# A minibinder against a YciI family protein

The target is a YciI family protein from Brucellaceae.

Target sequence: MIAFRFAVSDPRRTRARAQLHDAHKKHIADAPFEVLMSGPAFQEGSDATTAALLIANVATLAELDSFNLTDPYVKSGVYIKTWILEWKNSEILRII

Starting binder: MKKLTKKQEKRLKKVLSEALLKILEQIAEQDENATVEFDDDGLYLVVDGKRFNLNEFIKNLQKFYLAILKKREEEEQ

Predicted starting complex, target first:
């Protein structure tokens, strides 16, 4: 199934974000599933990364939940809110 | 298909924007402090009074989708 993790960053934790950036990137690279896309979103009026999207092909939503809970950014509080959602649009999923 | 026309690219962007809108609406259903805005300026998620512009996500999704289509065309040759 195709699933999303949408994450909102705490803009006050820029030092922690910078310190953990390599660990965060390694966590994504070591995912036990195929990561199709990951990338930032920016808050209007901010030059810092304040949100992120991860799209993955997973066997279950629980697999993505476990990955999210062990993300260095989630554990450290760099990500203050995350959502795990299934992409159910069949037209787009057939292409992916 | 090596290159989409501008019309086809605009249609793809619209389809992807509408699909992402449905995902954001699920976020808004799960979180009382989250709302979705979709207007002529773009698609936004508003969380705790902070407005996040999703237009760059849509551009990245479009690029990802075009890359998949290009790869499939190359494999057919």
């Amino acid at each position: 199934m195709i699933a999303f993790r949408f994450a909102v960053s705490d803009p006050r934790r820029t030092r922690a974000r910078a310190q953990l950036h390599d660990a965060h990137k390694k966590h994504i690279a070591d995912a036990p599933f195929e990561v199709l896309m990951s990338g930032p979103a920016f808050q209007e009026g901010s030059d810092a990364t304040t949100a992120a999207l991860l799209i993955a092909n997973v066997a279950t939503l629980a697999e993505l939940d476990s990955f999210n809970l062990t993300d260095p950014y989630v554990k450290s509080g760099v990500y203050i809110k995350t959502w795990i959602l299934e992409w159910k649009n069949s037209e787009i999923l057939r292409i992916i | 298909m090596k290159k989409l026309t501008k019309k086809q690219e605009k249609r793809l962007k619209k389809v992807l924007s509408e699909a992402l809108l449905k995902i954001l609406e699920q976020i808004a259903e799960q979180d009382e402090n989250a709302t979705v805005e979709f207007d002529d300026d773009g698609l936004y998620l508003v969380v705790d009074g902070k407005r996040f512009n999703l237009n760059e996500f849509i551009k990245n999704l479009q690029k990802f989708y075009l890359a998949i289509l290009k790869k499939r065309e190359e494999e057919e040759q």

All structures and binding effects described here are computed rather than measured.

## The binder's third strand and the loops

The first trial changes the binder by Arg51Val + Phe52Leu, and predicted affinity falls below that of the reference, the best design so far and here the starting binder. In the third strand, Arg51 forms both a backbone hydrogen bond and a salt bridge with target Glu44; valine keeps neither. Leu52 still meets target Val8 and Thr50 and adds Thr49, but gives up the phenylalanine's contacts with Gln43 and Ala51. Either change could be responsible.

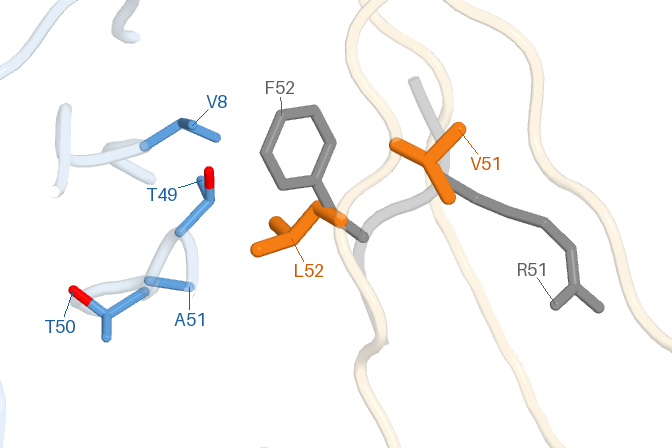
Phe52Leu + Arg51Val near target Val8, Thr49, Thr50 and Ala51, with the old binder laid onto the new pose, old side chains gray, new ones orange and target residues blue. Each close-up shows one of several predicted models, with close polar atoms joined by dashes; some don't hold up in repeat predictions, and the text doesn't count them.

The modeled complex suggests that Phe52His + Tyr65Phe leaves binding about unchanged. His52 touches less of the target than phenylalanine does, but hydrogen-bonds to the backbone of target Thr50. In the second helix, Tyr65 only grazes target Ile92 and Ile95, whereas Phe65 settles against both, along with Trp87 and Ile96. A gain at one site may offset a loss at the other. The reference stays.

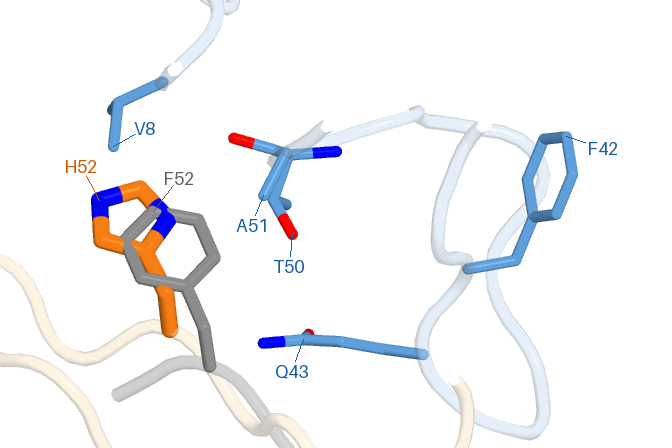
Phe52His beside target Val8, Phe42, Gln43, Thr50 and Ala51.

With Asp31Phe + Asp48Gln, predicted binding weakens sharply. Both aspartates sit in binder loops and form salt bridges with target Lys81, and Asp31 also rests against target Trp83. The variant cannot be placed reliably, so its contacts are unknown. Removing both negative partners of the lysine is a plausible cause, though a bulky ring in the loop could also contribute.

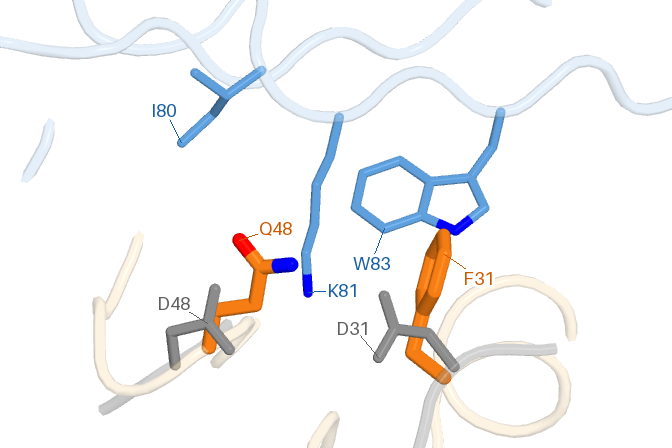
Asp31Phe + Asp48Gln, laid onto the earlier design's pose, near target Ile80, Lys81 and Trp83.

Predicted affinity after Leu16Ile + Arg51Phe stands below that of the reference. In the first helix, Leu16 touches target Ile92, a contact that the differently branched isoleucine does not sustain. Phe51 keeps the backbone hydrogen bond to target Glu44 but cannot form the salt bridge. The cost cannot be assigned to either change alone.

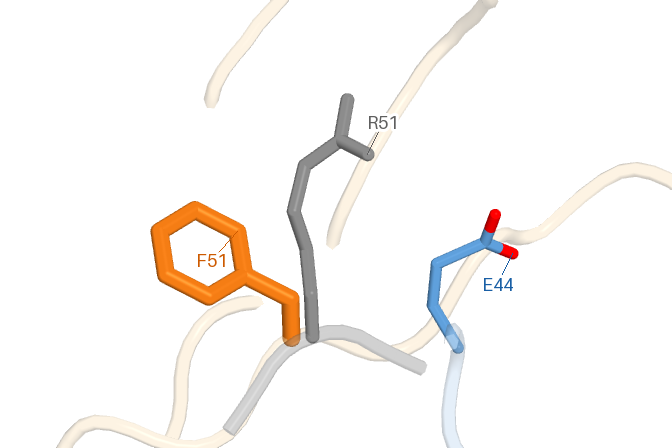
Arg51Phe beside target Glu44.

## The helices and strands across the target's sheet

In the model, Phe57Leu + Leu61Ala loosens binding. Both positions lie in the binder's second helix. Leu57 still reaches target Ala41 and Leu53, while Ala61 is too short to keep the leucine's contact with target Met37. Binder Phe64 picks up target Ile55 and Ile92, but this apparently does not make up for the reduced hydrophobic bulk.

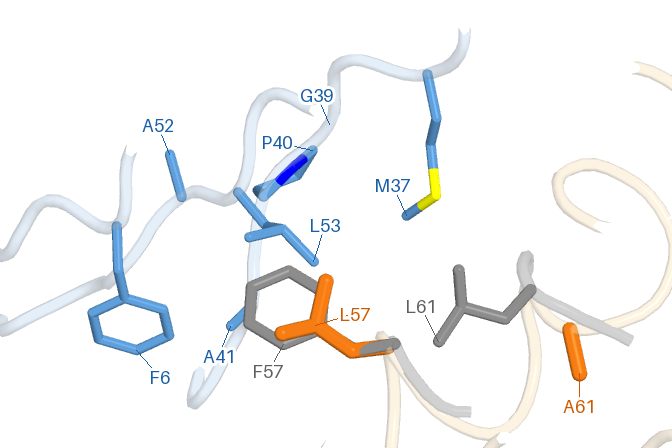
Phe57Leu + Leu61Ala over target Met37, Gly39, Ala41 and Leu53.

With Phe52Leu alone, computed binding weakens. The leucine touches target Val8 and Thr49, but leaves Gln43, Thr50 and Ala51. A broad, flat ring seems to cover this junction of strand and loop better than a branched chain. This change could therefore account for the loss in the first trial without any contribution from Arg51Val.

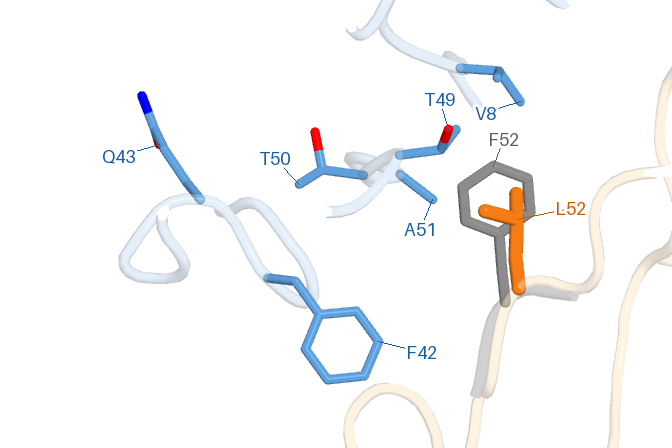
Phe52Leu among target Val8, Gln43, Thr49, Thr50 and Ala51.

Predicted affinity after Val15Arg + Asn60Asp rises above that of the reference. In the first helix, Val15 touches target Ile92; the longer, positive Arg15 instead lies along target Glu91 and forms a salt bridge with it. In the second helix, Asp60 only brushes target Met37, against which the asparagine rests. The new charge pair is the likelier source of the gain, although neither change is tested alone. Both are carried into the new reference.

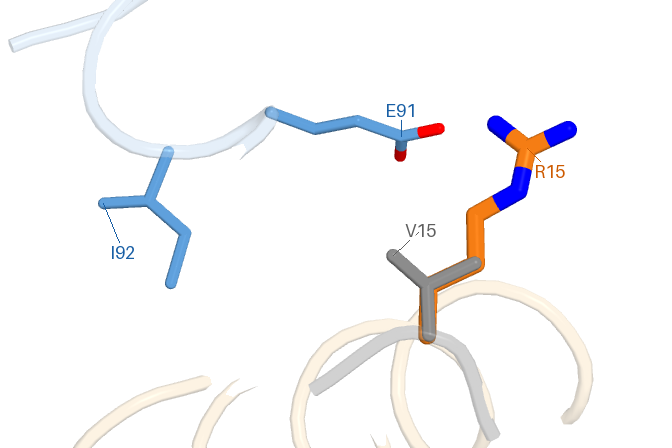
Val15Arg beside target Glu91 and Ile92.

The modeled complex suggests that Tyr44Phe + Arg51Ser makes little difference to binding. In the binder's second strand, Phe44 lies against target Glu44 just as the tyrosine does. Ser51 loses the salt bridge to that glutamate but keeps the backbone hydrogen bond. The salt bridge thus appears dispensable, which turns suspicion toward Leu16Ile or the phenylalanine's bulk in the fourth trial. Neither change is kept.

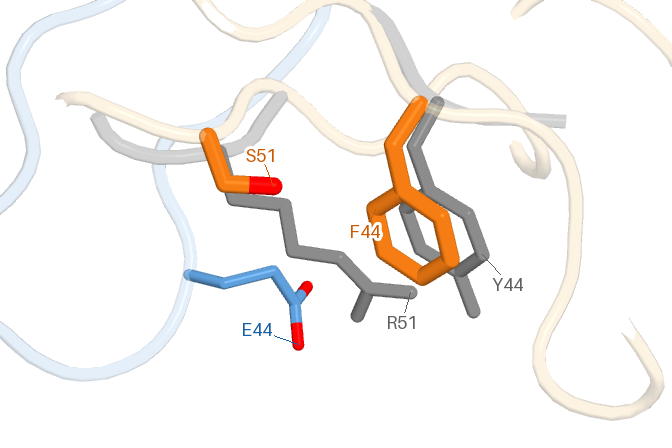
Arg51Ser + Tyr44Phe around target Glu44.

With Phe52Met + Arg72Met, predicted binding weakens. Like leucine, Met52 touches only target Val8 and Thr49. Near the end of the second helix, Arg72 lies against target Ile95 and hydrogen-bonds to its backbone, and methionine does neither. The binder also shifts, and its Arg15 loses the salt bridge to target Glu91, so the damage may extend beyond the changed sites.

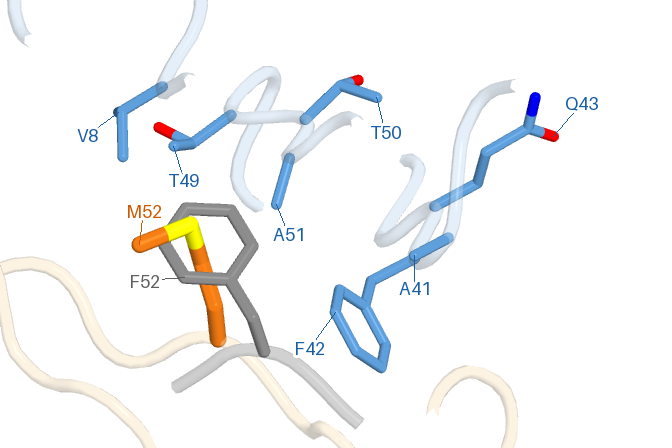
Phe52Met among target Val8, Ala41, Gln43, Thr49 and Thr50.

Computed affinity after Gln26Arg stands below that of the reference. Either side chain at this first-helix position touches target Leu85 and hydrogen-bonds to the backbone of target Glu86. Elsewhere, binder Ala19 leaves target Trp87, and binder Leu54 reaches target Phe6. These contacts do not clearly explain the loss.

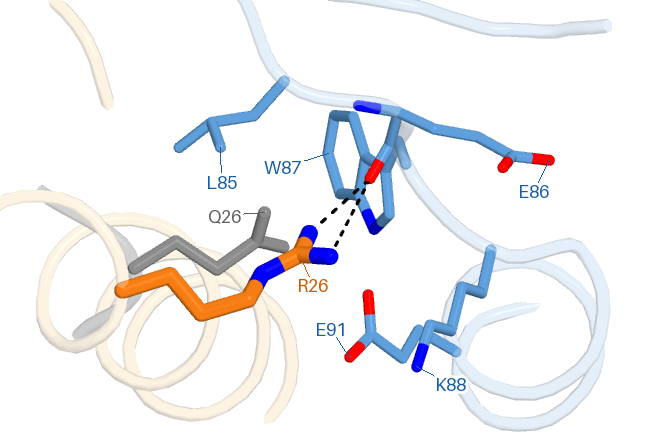
Gln26Arg near target Leu85, Glu86, Trp87 and Lys88.

The model indicates that Gln26Glu + Phe64Ile loosens binding. Glu26 stays against target Leu85 but loses the hydrogen bond to the backbone of Glu86, as expected of a side chain with no hydrogen to donate. In the second helix, Ile64 retains the phenylalanine's contacts with target Leu36 and Met37, yet binder Leu61 loses Met37 and Arg15 loses its salt bridge to target Glu91. Either change may be at fault.

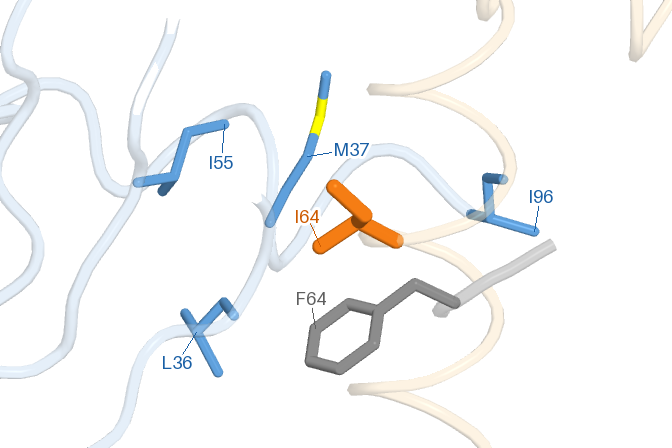
Phe64Ile near target Leu36, Met37, Ile55 and Ile96.

With Leu54Met, predicted binding weakens. At the start of the second helix, methionine trades the leucine's contact with target Leu53 for one with Phe6. Nearby, binder Arg51 loses its backbone hydrogen bond to target Glu44, and binder Lys50 leaves target Gln43. The longer side chain may disturb the seating of the adjoining strand.

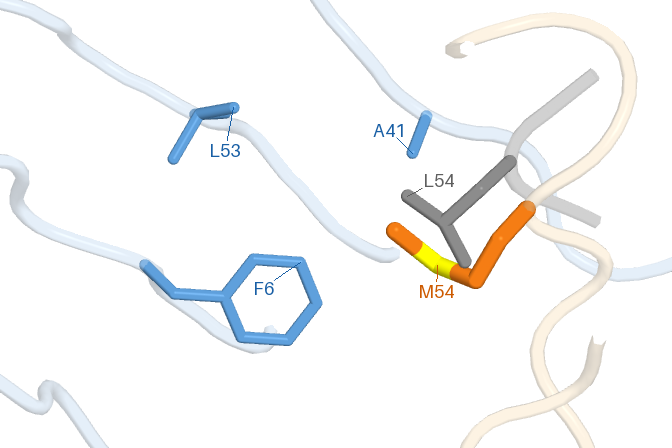
Leu54Met near target Phe6, Ala41 and Leu53.

## The Glu44 edge and the hydrophobic face

Predicted affinity after Arg51Lys stands above that of the reference. Lysine keeps the backbone hydrogen bond to target Glu44 and lies against that residue without forming the arginine's salt bridge. Binder Lys50 also gains target Thr49, and Arg72 hydrogen-bonds to the backbone of target Ile96. Together with the serine variant, this suggests that the fit of the strand matters more than the charge pair. Lys51 joins the reference.

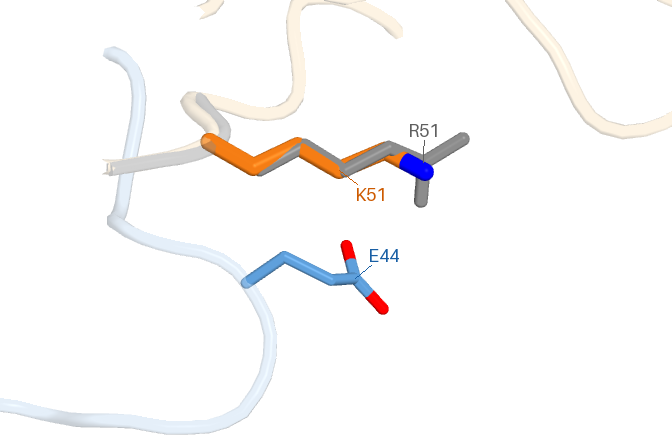
Arg51Lys beside target Glu44.

The modeled complex suggests that Phe57Gln greatly loosens binding. In the reference, this ring covers target Phe4, Met37, Gly39, Leu53 and Ile55, where the glycine's lack of a side chain leaves room for it. Glutamine hydrogen-bonds to the backbone of target Pro40 and touches Ala41 and Leu53, but abandons most of the patch. A polar bond seems a poor substitute for burying this nonpolar surface, and the earlier leucine variant also fits a need for a large ring.

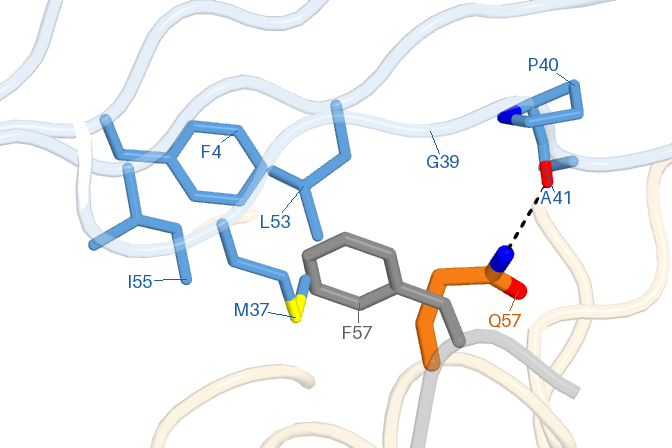
Phe57Gln over target Phe4, Met37, Gly39, Pro40, Leu53 and Ile55.

With Leu45Met + Lys71Arg, predicted binding improves. In the second strand, Met45 meets target Phe6 as the leucine does, while position 71 in the second helix makes no lasting contact with either side chain. Binder Leu24, Val47 and Lys50 gain contacts with target Phe4, Val8 and Pro11, respectively, although binder Gln26 leaves target Leu85 and Arg72 loses its bond to target Ile96. Flexible methionine may let its neighbors settle closer, but its effect is not isolated. Both changes enter the reference.

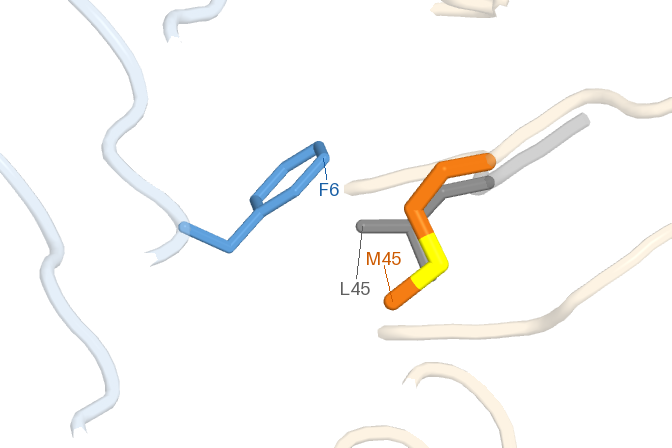
Leu45Met against target Phe6.

Computed affinity after Phe52Ile falls below that of the reference. Isoleucine keeps target Ala41, Thr50 and Ala51 and adds Phe6, but loses Val8, Gln43 and Thr49. Binder Lys50 also leaves the latter two. As with leucine and methionine, hydrophobicity alone does not seem to replace the ring's shape.

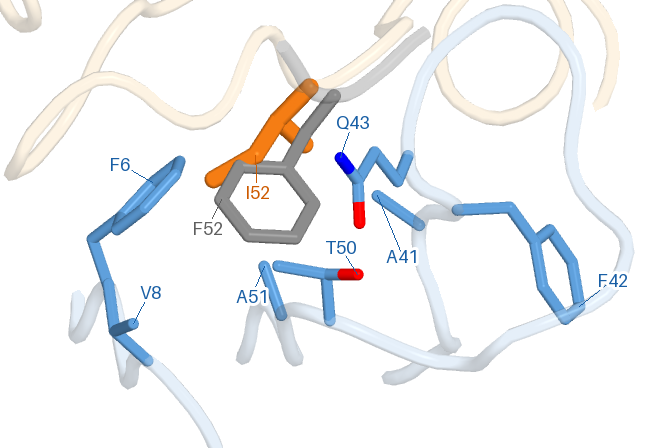
Phe52Ile among target Phe6, Val8, Ala41, Gln43, Thr50 and Ala51.

In the model, Ile68Leu leaves binding about level. Both side chains reach from the second helix to target Ile95 and Ile96, so this contact appears indifferent to where the chain branches. The reference keeps isoleucine.

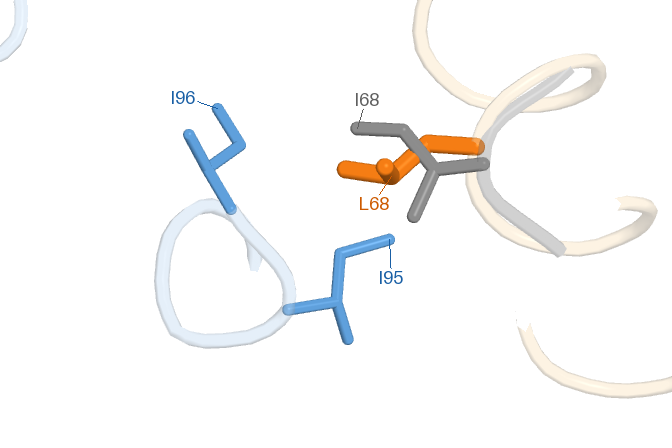
Ile68Leu against target Ile95 and Ile96.

## What the target asks of a binder

The best design overall carries Val15Arg + Leu45Met + Arg51Lys + Asn60Asp + Lys71Arg. It is predicted to bind far better than the starting binder, with a confidently modeled interface.

Final binder: MKKLTKKQEKRLKKRLSEALLKILEQIAEQDENATVEFDDDGLYMVVDGKKFNLNEFIKDLQKFYLAILKRREEEEQ

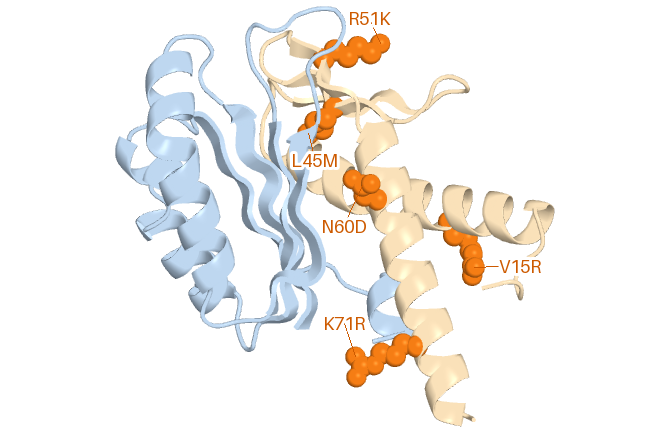
The whole final complex, with the target pale blue, the binder pale orange and the side chains that differ from the start as orange spheres.

The predictions favor broad nonpolar coverage of the target's sheet. Binder Phe57 covers target Met37, Gly39, Leu53 and Ile55, supported by Leu54, Leu61 and Phe64. Binder Phe52 spans target Val8 and the region from Ala41 to Ala51; histidine is the only replacement tried there without a predicted loss, and only alongside Tyr65Phe. Binder Leu20, Ile23, Leu24, Ile27 and Met45 cover target Phe4, Phe6, Trp83, Leu85 and Trp87, while position 68 accepts isoleucine or leucine.

Around this core, the models favor acidic residues at binder positions 31 and 48 for target Lys81, and arginine at 15 for target Glu91. Backbone hydrogen bonds from binder Lys51 and Asn53 to target Glu44 and Phe42 secure the strand edge, where lysine at 51 is preferred to arginine.

The predictions argue against a polar residue at binder position 57, aliphatic replacements at 52, methionine at 54 and arginine at 26. They also disfavor shrinking positions 57 and 61 together and, most strongly among the paired changes, replacing both aspartates that face target Lys81.